The target was a bacterial polymerase nucleotidyl transferase domain-containing protein.

Target sequence: MKAIRRATQKEIKDLSEQIAREFHPTKIILFGSYAHGKPSWDSDVDLLIVMPFKGRPNRQAVEIRSRIDTPVALDLLVRTPQQVSQRLAMGDTFMCDILERGEVVYEAHN

Starting nanobody, numbered sequentially along the chain: QVQLQESGGGLVQAGGSLRLSCAASGNISSVKLMGWYRQAPGKEREFVAAILTDGTAYYADSVKGRFTISRDNAKNTVYLQMNSLKPEDTAVYYCASISESYWGQGTQVTVSS

Co-folded model of the target and the binder:
């Protein structure tokens, strides 16, 4: 069971760096209450991980979770760049908000 | 509170190129996700491309590899370079502030065979 407390910015940064080393995403975006709200003690850290992968996004999220060890309460959304484009094409306001108001915490240089 | 003005449309032969421009004005400090949509007669408006202030771009499958979206943040202008144009690209093209749902008046692109 994960400890119920606010994650620190250092913990979020360290987590993002760990994910980047293991999975080589193109971009990780912090969204939700930790990015632009007032997180409570029970808020999850919400991350969008943009990366290439095959198969279902929820299986990719499970794989990432299985490889990281963190006390942080974490909610992962994993999408390929093409899936991001597809959501924008559908007019998905949730994806638009993540891209507009989220905080980029990792970005690859190629 | 945001005004968007498209330009650069016109008539072009298949295989040709056009560059669309979209000048933004007004309260634009909060507008980070800009893009282009298009609407052919009798069809629903469809997404073409979007770009963030950091230059990250997203494309519809139908235009990927042929169209390039770019922006000049100093001029508050977004561009759509359209290459290898096909008759299927014929539409009114709209610039948009996607998150704020502001739209331009549209510019006609007609691609003749």
């Amino acid at each position: 069971m994960k400890a119920i407390r606010r994650a620190t910015q250092k913990e979020i940064k360290d987590l993002s760096e760990q994910i980047a080393r293991e999975f080589h995403p193109t971009k990780i975006i912090l969204f939700g209450s930790y990015a632009h709200g007032k997180p409570s003690w029970d808020s999850d850290v919400d991350l969008l991980i943009v990366m290439p992968f095959k198969g279902r996004p929820n299986r990719q999220a499970v794989e990432i979770r299985s490889r990281i060890d963190t006390p942080v309460a974490l909610d992962l959304l994993v999408r390929t760049p093409q899936q991001v484009s597809q959501r924008l094409a559908m007019g998905d306001t949730f994806m638009c908000d993540i891209l507009e108001r989220g905080e980029v915490v990792y970005e690859a240089h190629n | 509170q945001v005004q968007l003005q498209e330009s650069g449309g016109g008539l072009v032969q298949a295989g040709g190129s056009l560059r669309l421009s979209c000048a933004a004005s007004g309260n634009i400090s909060s507008v980070k996700l800009m893009g282009w949509y298009r609407q052919a007669p009798g069809k629903e408006r469809e997404f073409v491309a979007a770009i963030l202030t950091d230059g990250t771009a997203y494309y519809a499958d139908s235009v990927k590899g042929r169209f390039t979206i770019s922006r000049d943040n100093a001029k508050n202008t977004v561009y759509l370079q359209m290459n290898s144009l096909k008759p299927e690209d014929t539409a009114v093209y709209y610039c948009a502030s996607i998150s704020e749902s502001y739209w331009g008046q549209g510019t006609q692109v007609t691609v003749s065979s």

Every structure and binding outcome described here was predicted by computation rather than measured.

## Design 1: Y59S

When Y59S was modeled, the stability of the complex was essentially unaffected. Tyr59, in the binder's CDR2, had hydrogen-bonded to target Ser85 through its backbone, and serine kept that bond. A main-chain bond does not require a particular side chain, which probably explains why the ring was dispensable. Binder Leu33 also picked up a contact with target Glu100, to no evident benefit. The starting nanobody remained the parent sequence.

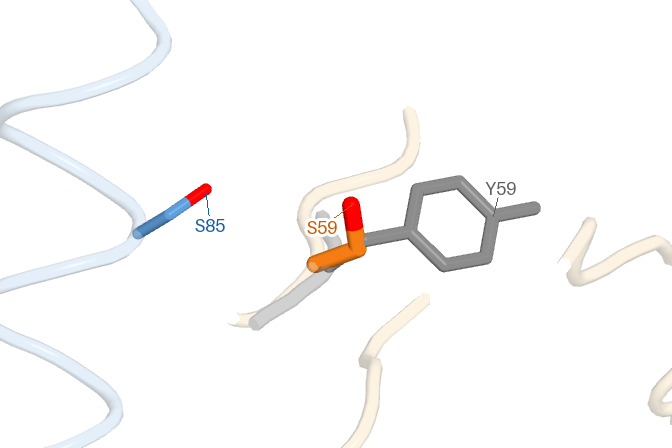
Y59S beside target Ser85, with the old side chain in gray, the new one in orange and the target in blue. Here and below, any dashes link polar atoms that lie close in one sampled model; a bond that most other predictions lack is treated as absent in the text.

## Design 2: L33P

For L33P, the predicted binding verdict was strongly unfavorable. Leu33 in CDR1 had rested against target Cys96 and made a backbone hydrogen bond to target Glu100, whereas the proline variant could not be placed reliably on the target. Proline lacks an amide hydrogen and restricts the main chain, so it may have disrupted both the bond and the packing. The mutation was dropped.

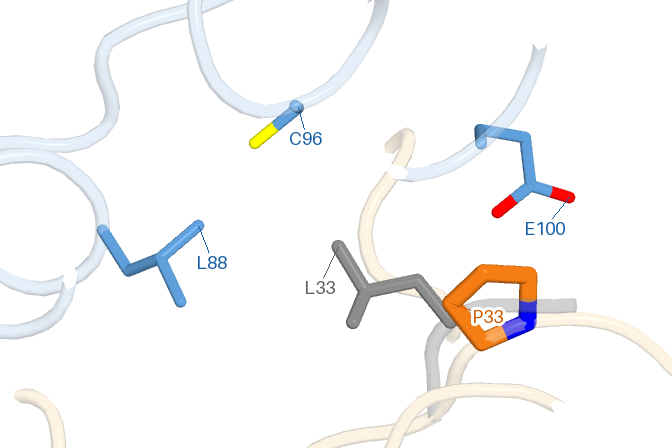
L33P laid onto the parent's pose, with target Leu88, Cys96 and Glu100.

## Design 3: A50F

The A50F variant was predicted to bind far less strongly than the parent sequence. Ala50 in CDR2 had only grazed target Leu88, and with phenylalanine there, no convincing complex emerged. The light contact did not necessarily mean there was space to fill, and the ring was plausibly too bulky for the site. Alanine stayed.

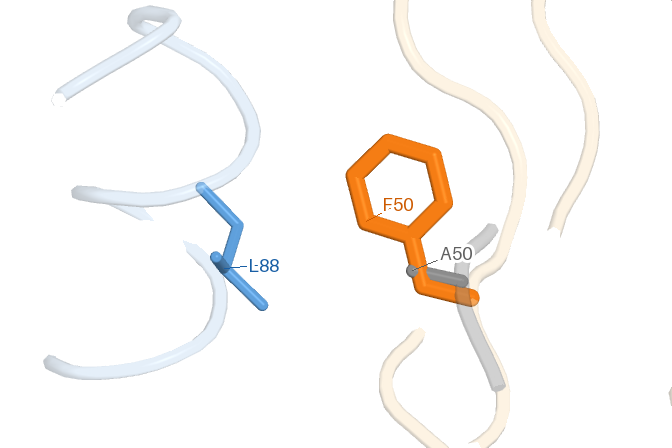
A50F next to target Leu88.

## Design 4: K32N

Modeling K32N gave a more stable complex. Lys32 in CDR1 had lain against target Glu100 and bonded to it through the binder's backbone. Asparagine preserved both interactions and added hydrogen bonds to the main chain of target Leu99 and Glu100. Its short amide side chain seemed to suit this stretch of helix better than a long, flexible lysine, even though it gave up a positive charge beside a glutamate. K32N became part of the parent sequence.

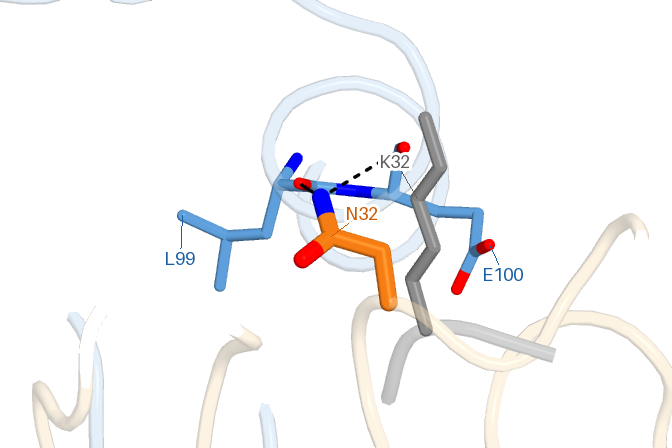
K32N with target Leu99 and Glu100.

## Design 5: S30G/I98L

The computed verdict on S30G/I98L was favorable. In CDR1, Ser30 had been at the fringe of target Glu100 and Arg101, and glycine retained only a faint contact with that glutamate. In CDR3, Ile98 had scarcely reached target Cys96, while leucine settled against it. Leucine branches farther from the backbone, which may have brought its methyl groups onto the cysteine. Neither mutation was modeled alone, so the gain belonged to the pair, and both were carried forward.

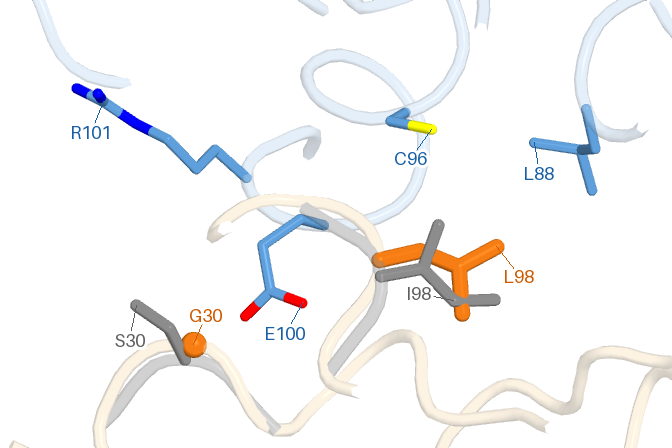
S30G/I98L with target Leu88, Cys96, Glu100 and Arg101.

## Design 6: V31I/Y58F

In the predictions, the V31I/Y58F variant seemed to bind less strongly than the parent sequence. Val31 in CDR1 had made a backbone hydrogen bond to target Glu100, which isoleucine merely brushed. In CDR2, Phe58 kept the tyrosine's contacts with target Val84, Ser85 and Leu88 and also reached target Leu99.

Elsewhere, binder Tyr59 gained a backbone bond to target Ser85, but binder Leu98 lost its packing against target Cys96, and the binder's own Glu100 came close to the like-charged target Glu100. The changes around that target glutamate could have accounted for the loss, although this design alone could not separate the mutations. Neither was kept.

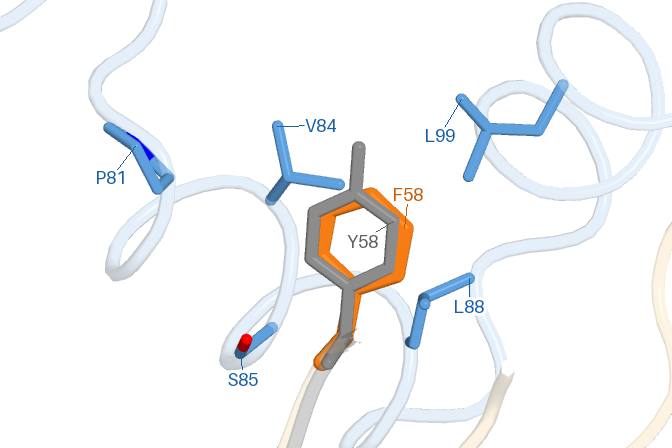
Y58F among target Pro81, Val84, Ser85, Leu88 and Leu99.

## Design 7: L33W/Y58I

When L33W/Y58I was modeled, the complex was severely destabilized. In the parent sequence, binder Leu33 had covered target Cys96 and Leu99 while its backbone bonded to target Glu100, and binder Tyr58 had lain across target Val84, Ser85 and Leu88. The variant had no dependable binding geometry. Tryptophan added bulk at one hydrophobic patch and isoleucine removed a flat ring from the other, so either could have been responsible. The parent sequence was unchanged.

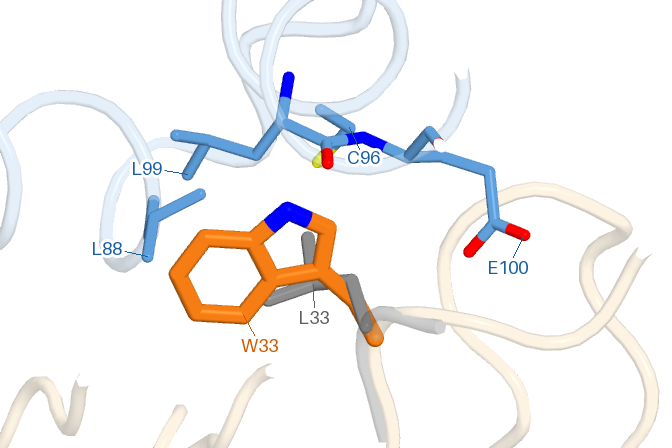
L33W superimposed on the parent's pose, with target Leu88, Cys96, Leu99 and Glu100.

## Design 8: V31I

For V31I alone, the predicted verdict was strongly unfavorable. As in design 6, binder residue 31 lost its backbone bond to target Glu100, and the binder's Glu100 approached that same negative charge. A new contact between binder Tyr58 and target Leu99 did not compensate. One extra carbon may have been enough to shift CDR1 in this background. The result pointed to V31I as the liability in design 6 and suggested that Y58F had, if anything, softened the damage. Valine was retained.

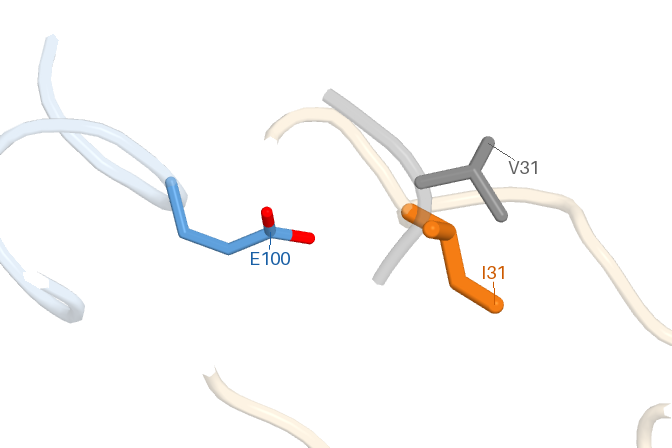
V31I beside target Glu100.

## Design 9: L33W

The L33W variant was expected to bind much more weakly than the parent sequence. It gave no trustworthy arrangement to replace the one in which binder Leu33 had met target Cys96, Leu99 and Glu100. The indole was probably too large for a site where the binder's backbone also had to come within hydrogen-bonding distance. L33W was thus sufficient for a loss like that in design 7, leaving the effect of Y58I unknown. It was not adopted.

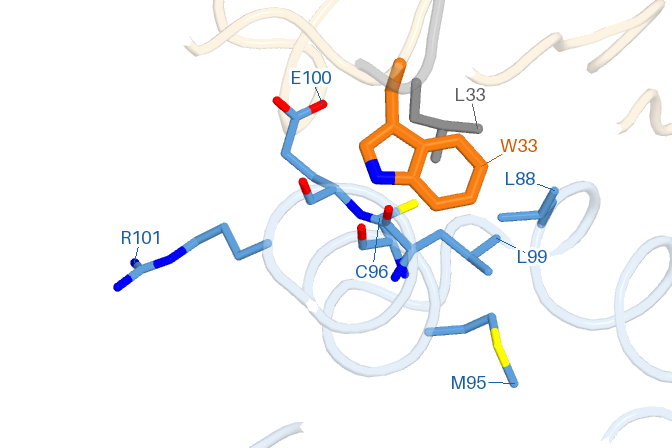
L33W laid onto the parent's pose, with target Leu88, Met95, Cys96, Leu99, Glu100 and Arg101.

## Design 10: G30L/Y58A

With G30L/Y58A, the modeled complex was greatly destabilized. Gly30 in CDR1 had made only glancing contact with target Glu100, while Tyr58 in CDR2 had spanned target Val84, Ser85 and Leu88. The variant's position on the target was uncertain. Alanine would have left much of that helical surface uncovered, and leucine might have disfavored a loop shape available to glycine, but the two effects could not be told apart. Both mutations were discarded.

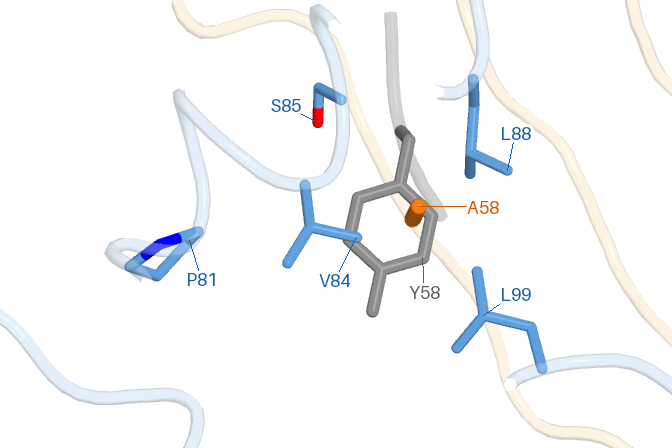
Y58A with target Pro81, Val84, Ser85, Leu88 and Leu99.

## Design 11: D54Y

The computed binding verdict for D54Y was very unfavorable. Asp54 in CDR2 had formed a salt bridge with target Lys27 while sitting near the negatively charged target Glu107. Tyrosine removed the charge behind both the attraction and the possible repulsion, and no credible complex was found. The salt bridge may have been worth more than the repulsion cost, or the ring may simply not have fitted. Aspartate stayed in the parent sequence.

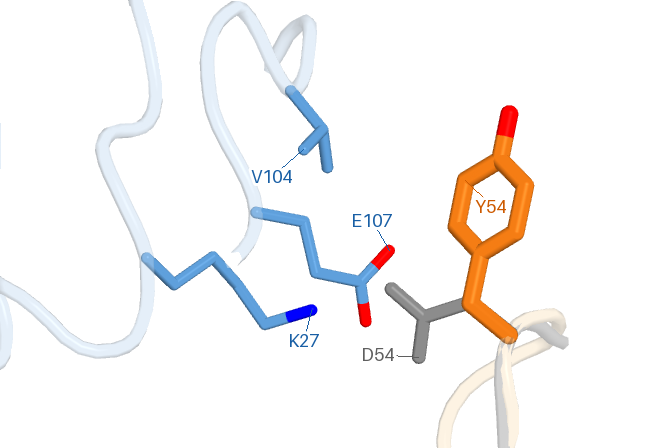
D54Y overlaid on the parent's pose, with target Lys27, Val104 and Glu107.

## Design 12: L98G

The L98G variant appeared, in the model, to bind far less strongly than the parent sequence. Leu98 in CDR3 had pressed against target Cys96, whereas glycine only skimmed target Cys96 and Glu100. The effect spread to CDR1, where Val31, Asn32 and Leu33 all lost their backbone bonds to target Glu100. Binder Ser99 gained a backbone bond to that glutamate and binder Tyr58 reached target Leu99, but these did not make up the difference. Leu98 therefore seemed to help hold CDR1 against the target as well as supplying its own contact, and it was kept.

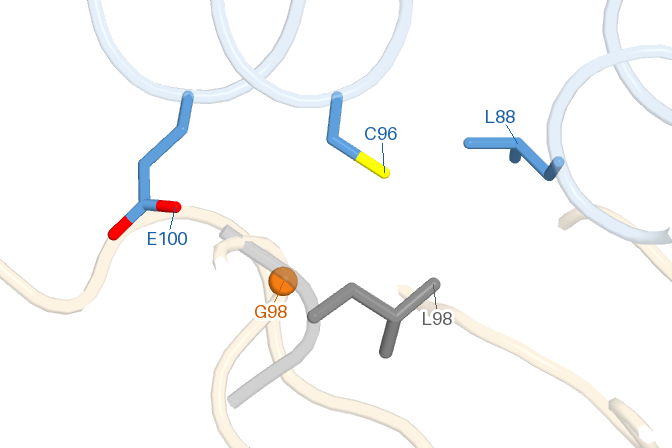
L98G with target Leu88, Cys96 and Glu100.

## Design 13: Y58H

When Y58H was modeled, the complex was sharply destabilized. Binder Tyr58 had lain along target Val84, Ser85 and Leu88, and with histidine the nanobody could not be positioned with confidence. Histidine is aromatic, but smaller and more polar. Since phenylalanine had preserved the packing and the designs containing isoleucine or alanine had not yielded a clear complex, this patch seemed to prefer a large, mostly hydrophobic ring. Tyrosine remained.

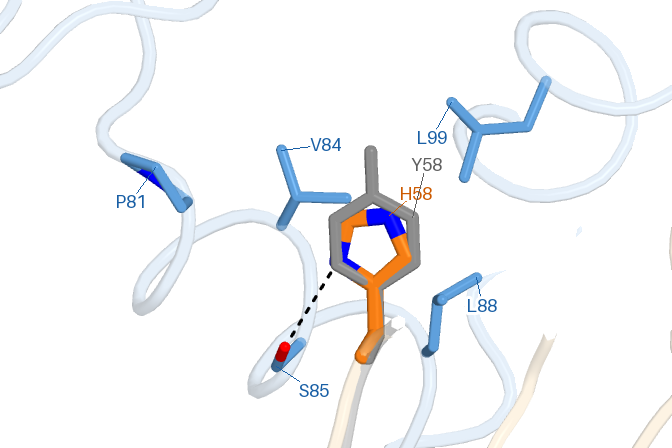
Y58H among target Pro81, Val84, Ser85, Leu88 and Leu99.

## Design 14: V31I/S99L

For V31I/S99L, the predicted verdict was neutral. Ser99 in CDR3 had touched and hydrogen-bonded to target Glu100. Leucine gave up the bond but spread across target Cys96, Asp97, Glu100 and Arg101. This time, binder Ile31 kept the backbone bond to target Glu100. Because V31I alone had been so damaging, S99L appeared to compensate, perhaps through broader packing that steadied the loops around the glutamate. With no net gain, neither mutation was carried forward.

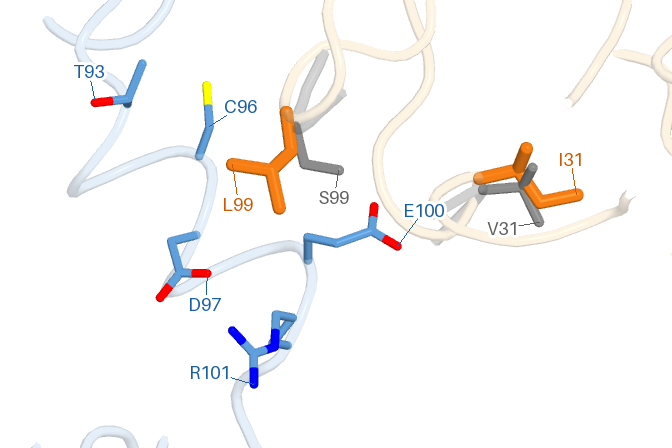
V31I/S99L with target Thr93, Cys96, Asp97, Glu100 and Arg101.

## Design 15: S99A

The S99A variant was predicted to bind more strongly than the parent sequence. Alanine at this CDR3 position lost the serine's hydrogen bond to target Glu100, but stayed in contact with it and added packing against target Cys96. A hydroxyl must shed water to enter an interface, and the serine's bond may not have repaid that cost. Together with design 14, this suggested that the position preferred a nonpolar side chain. S99A joined the parent sequence.

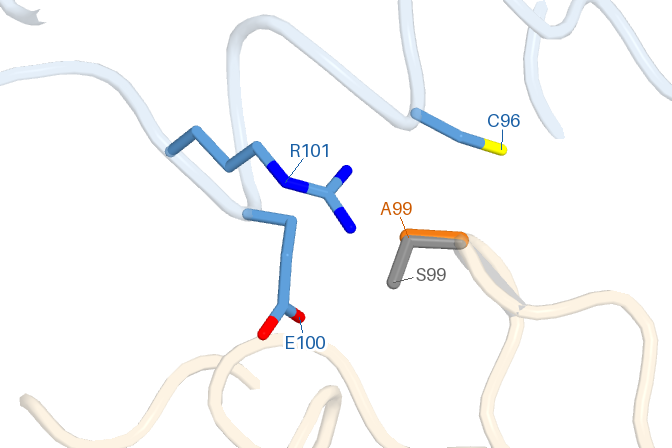
S99A with target Cys96, Glu100 and Arg101.

## Design 16: Y59N

Modeling Y59N left the complex about as stable as before. In this parent sequence, Tyr59 in CDR2 made only marginal contact with target Ser85, and asparagine did the same. As in design 1, the side chain seemed to contribute little, in contrast to its neighbor Tyr58. The mutation was not kept.

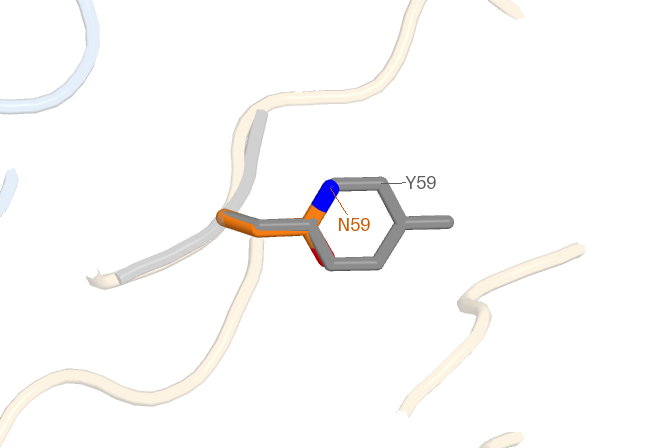
Y59N, with no target residue near enough to be drawn.

## The resulting nanobody

The best design overall was design 15, carrying S30G/K32N/I98L/S99A. It was predicted to bind far better than the starting nanobody, and its interface was modeled with confidence.

Final sequence: QVQLQESGGGLVQAGGSLRLSCAASGNISGVNLMGWYRQAPGKEREFVAAILTDGTAYYADSVKGRFTISRDNAKNTVYLQMNSLKPEDTAVYYCASLAESYWGQGTQVTVSS

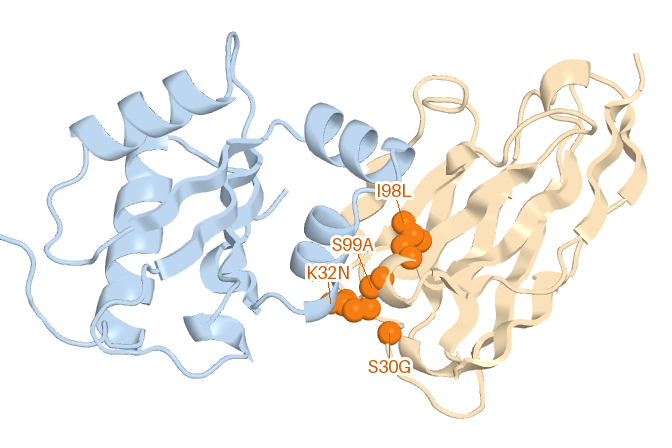
The whole final complex, with the target in pale blue, the binder in pale orange and the side chains that differ from the start as orange spheres.

## What this target wants from a binder

The predictions favored a CDR1 whose backbone at positions 31 to 33 could hydrogen-bond to target Glu100. Valine suited position 31, asparagine at 32 added bonds to the target's main chain, and leucine at 33 fitted against target Cys96 and Leu99. In CDR3, they favored nonpolar side chains against target Cys96, namely Ala99 and Leu98, the latter introduced together with Gly30. The binder's Glu100 formed a salt bridge with target Arg101 in the final model.

In CDR2, the models favored a large aromatic ring at position 58, over target Val84, Ser85 and Leu88, and aspartate at 54, facing target Lys27. Binder Phe47 against target Leu88 and Ala89, binder Leu52 against target Leu99, and binder Thr56 bonded to target Lys27 completed the interface, although these were never varied. Binder position 59 tolerated smaller polar residues.

The predictions argued against proline or tryptophan at binder position 33, phenylalanine at 50, tyrosine at 54, histidine at 58 and glycine at 98, and against isoleucine at 31 without a compensating change. Overall, they favored modestly sized substitutions that refined the fit around target Cys96 and Glu100 while preserving the CDR1 backbone bonds.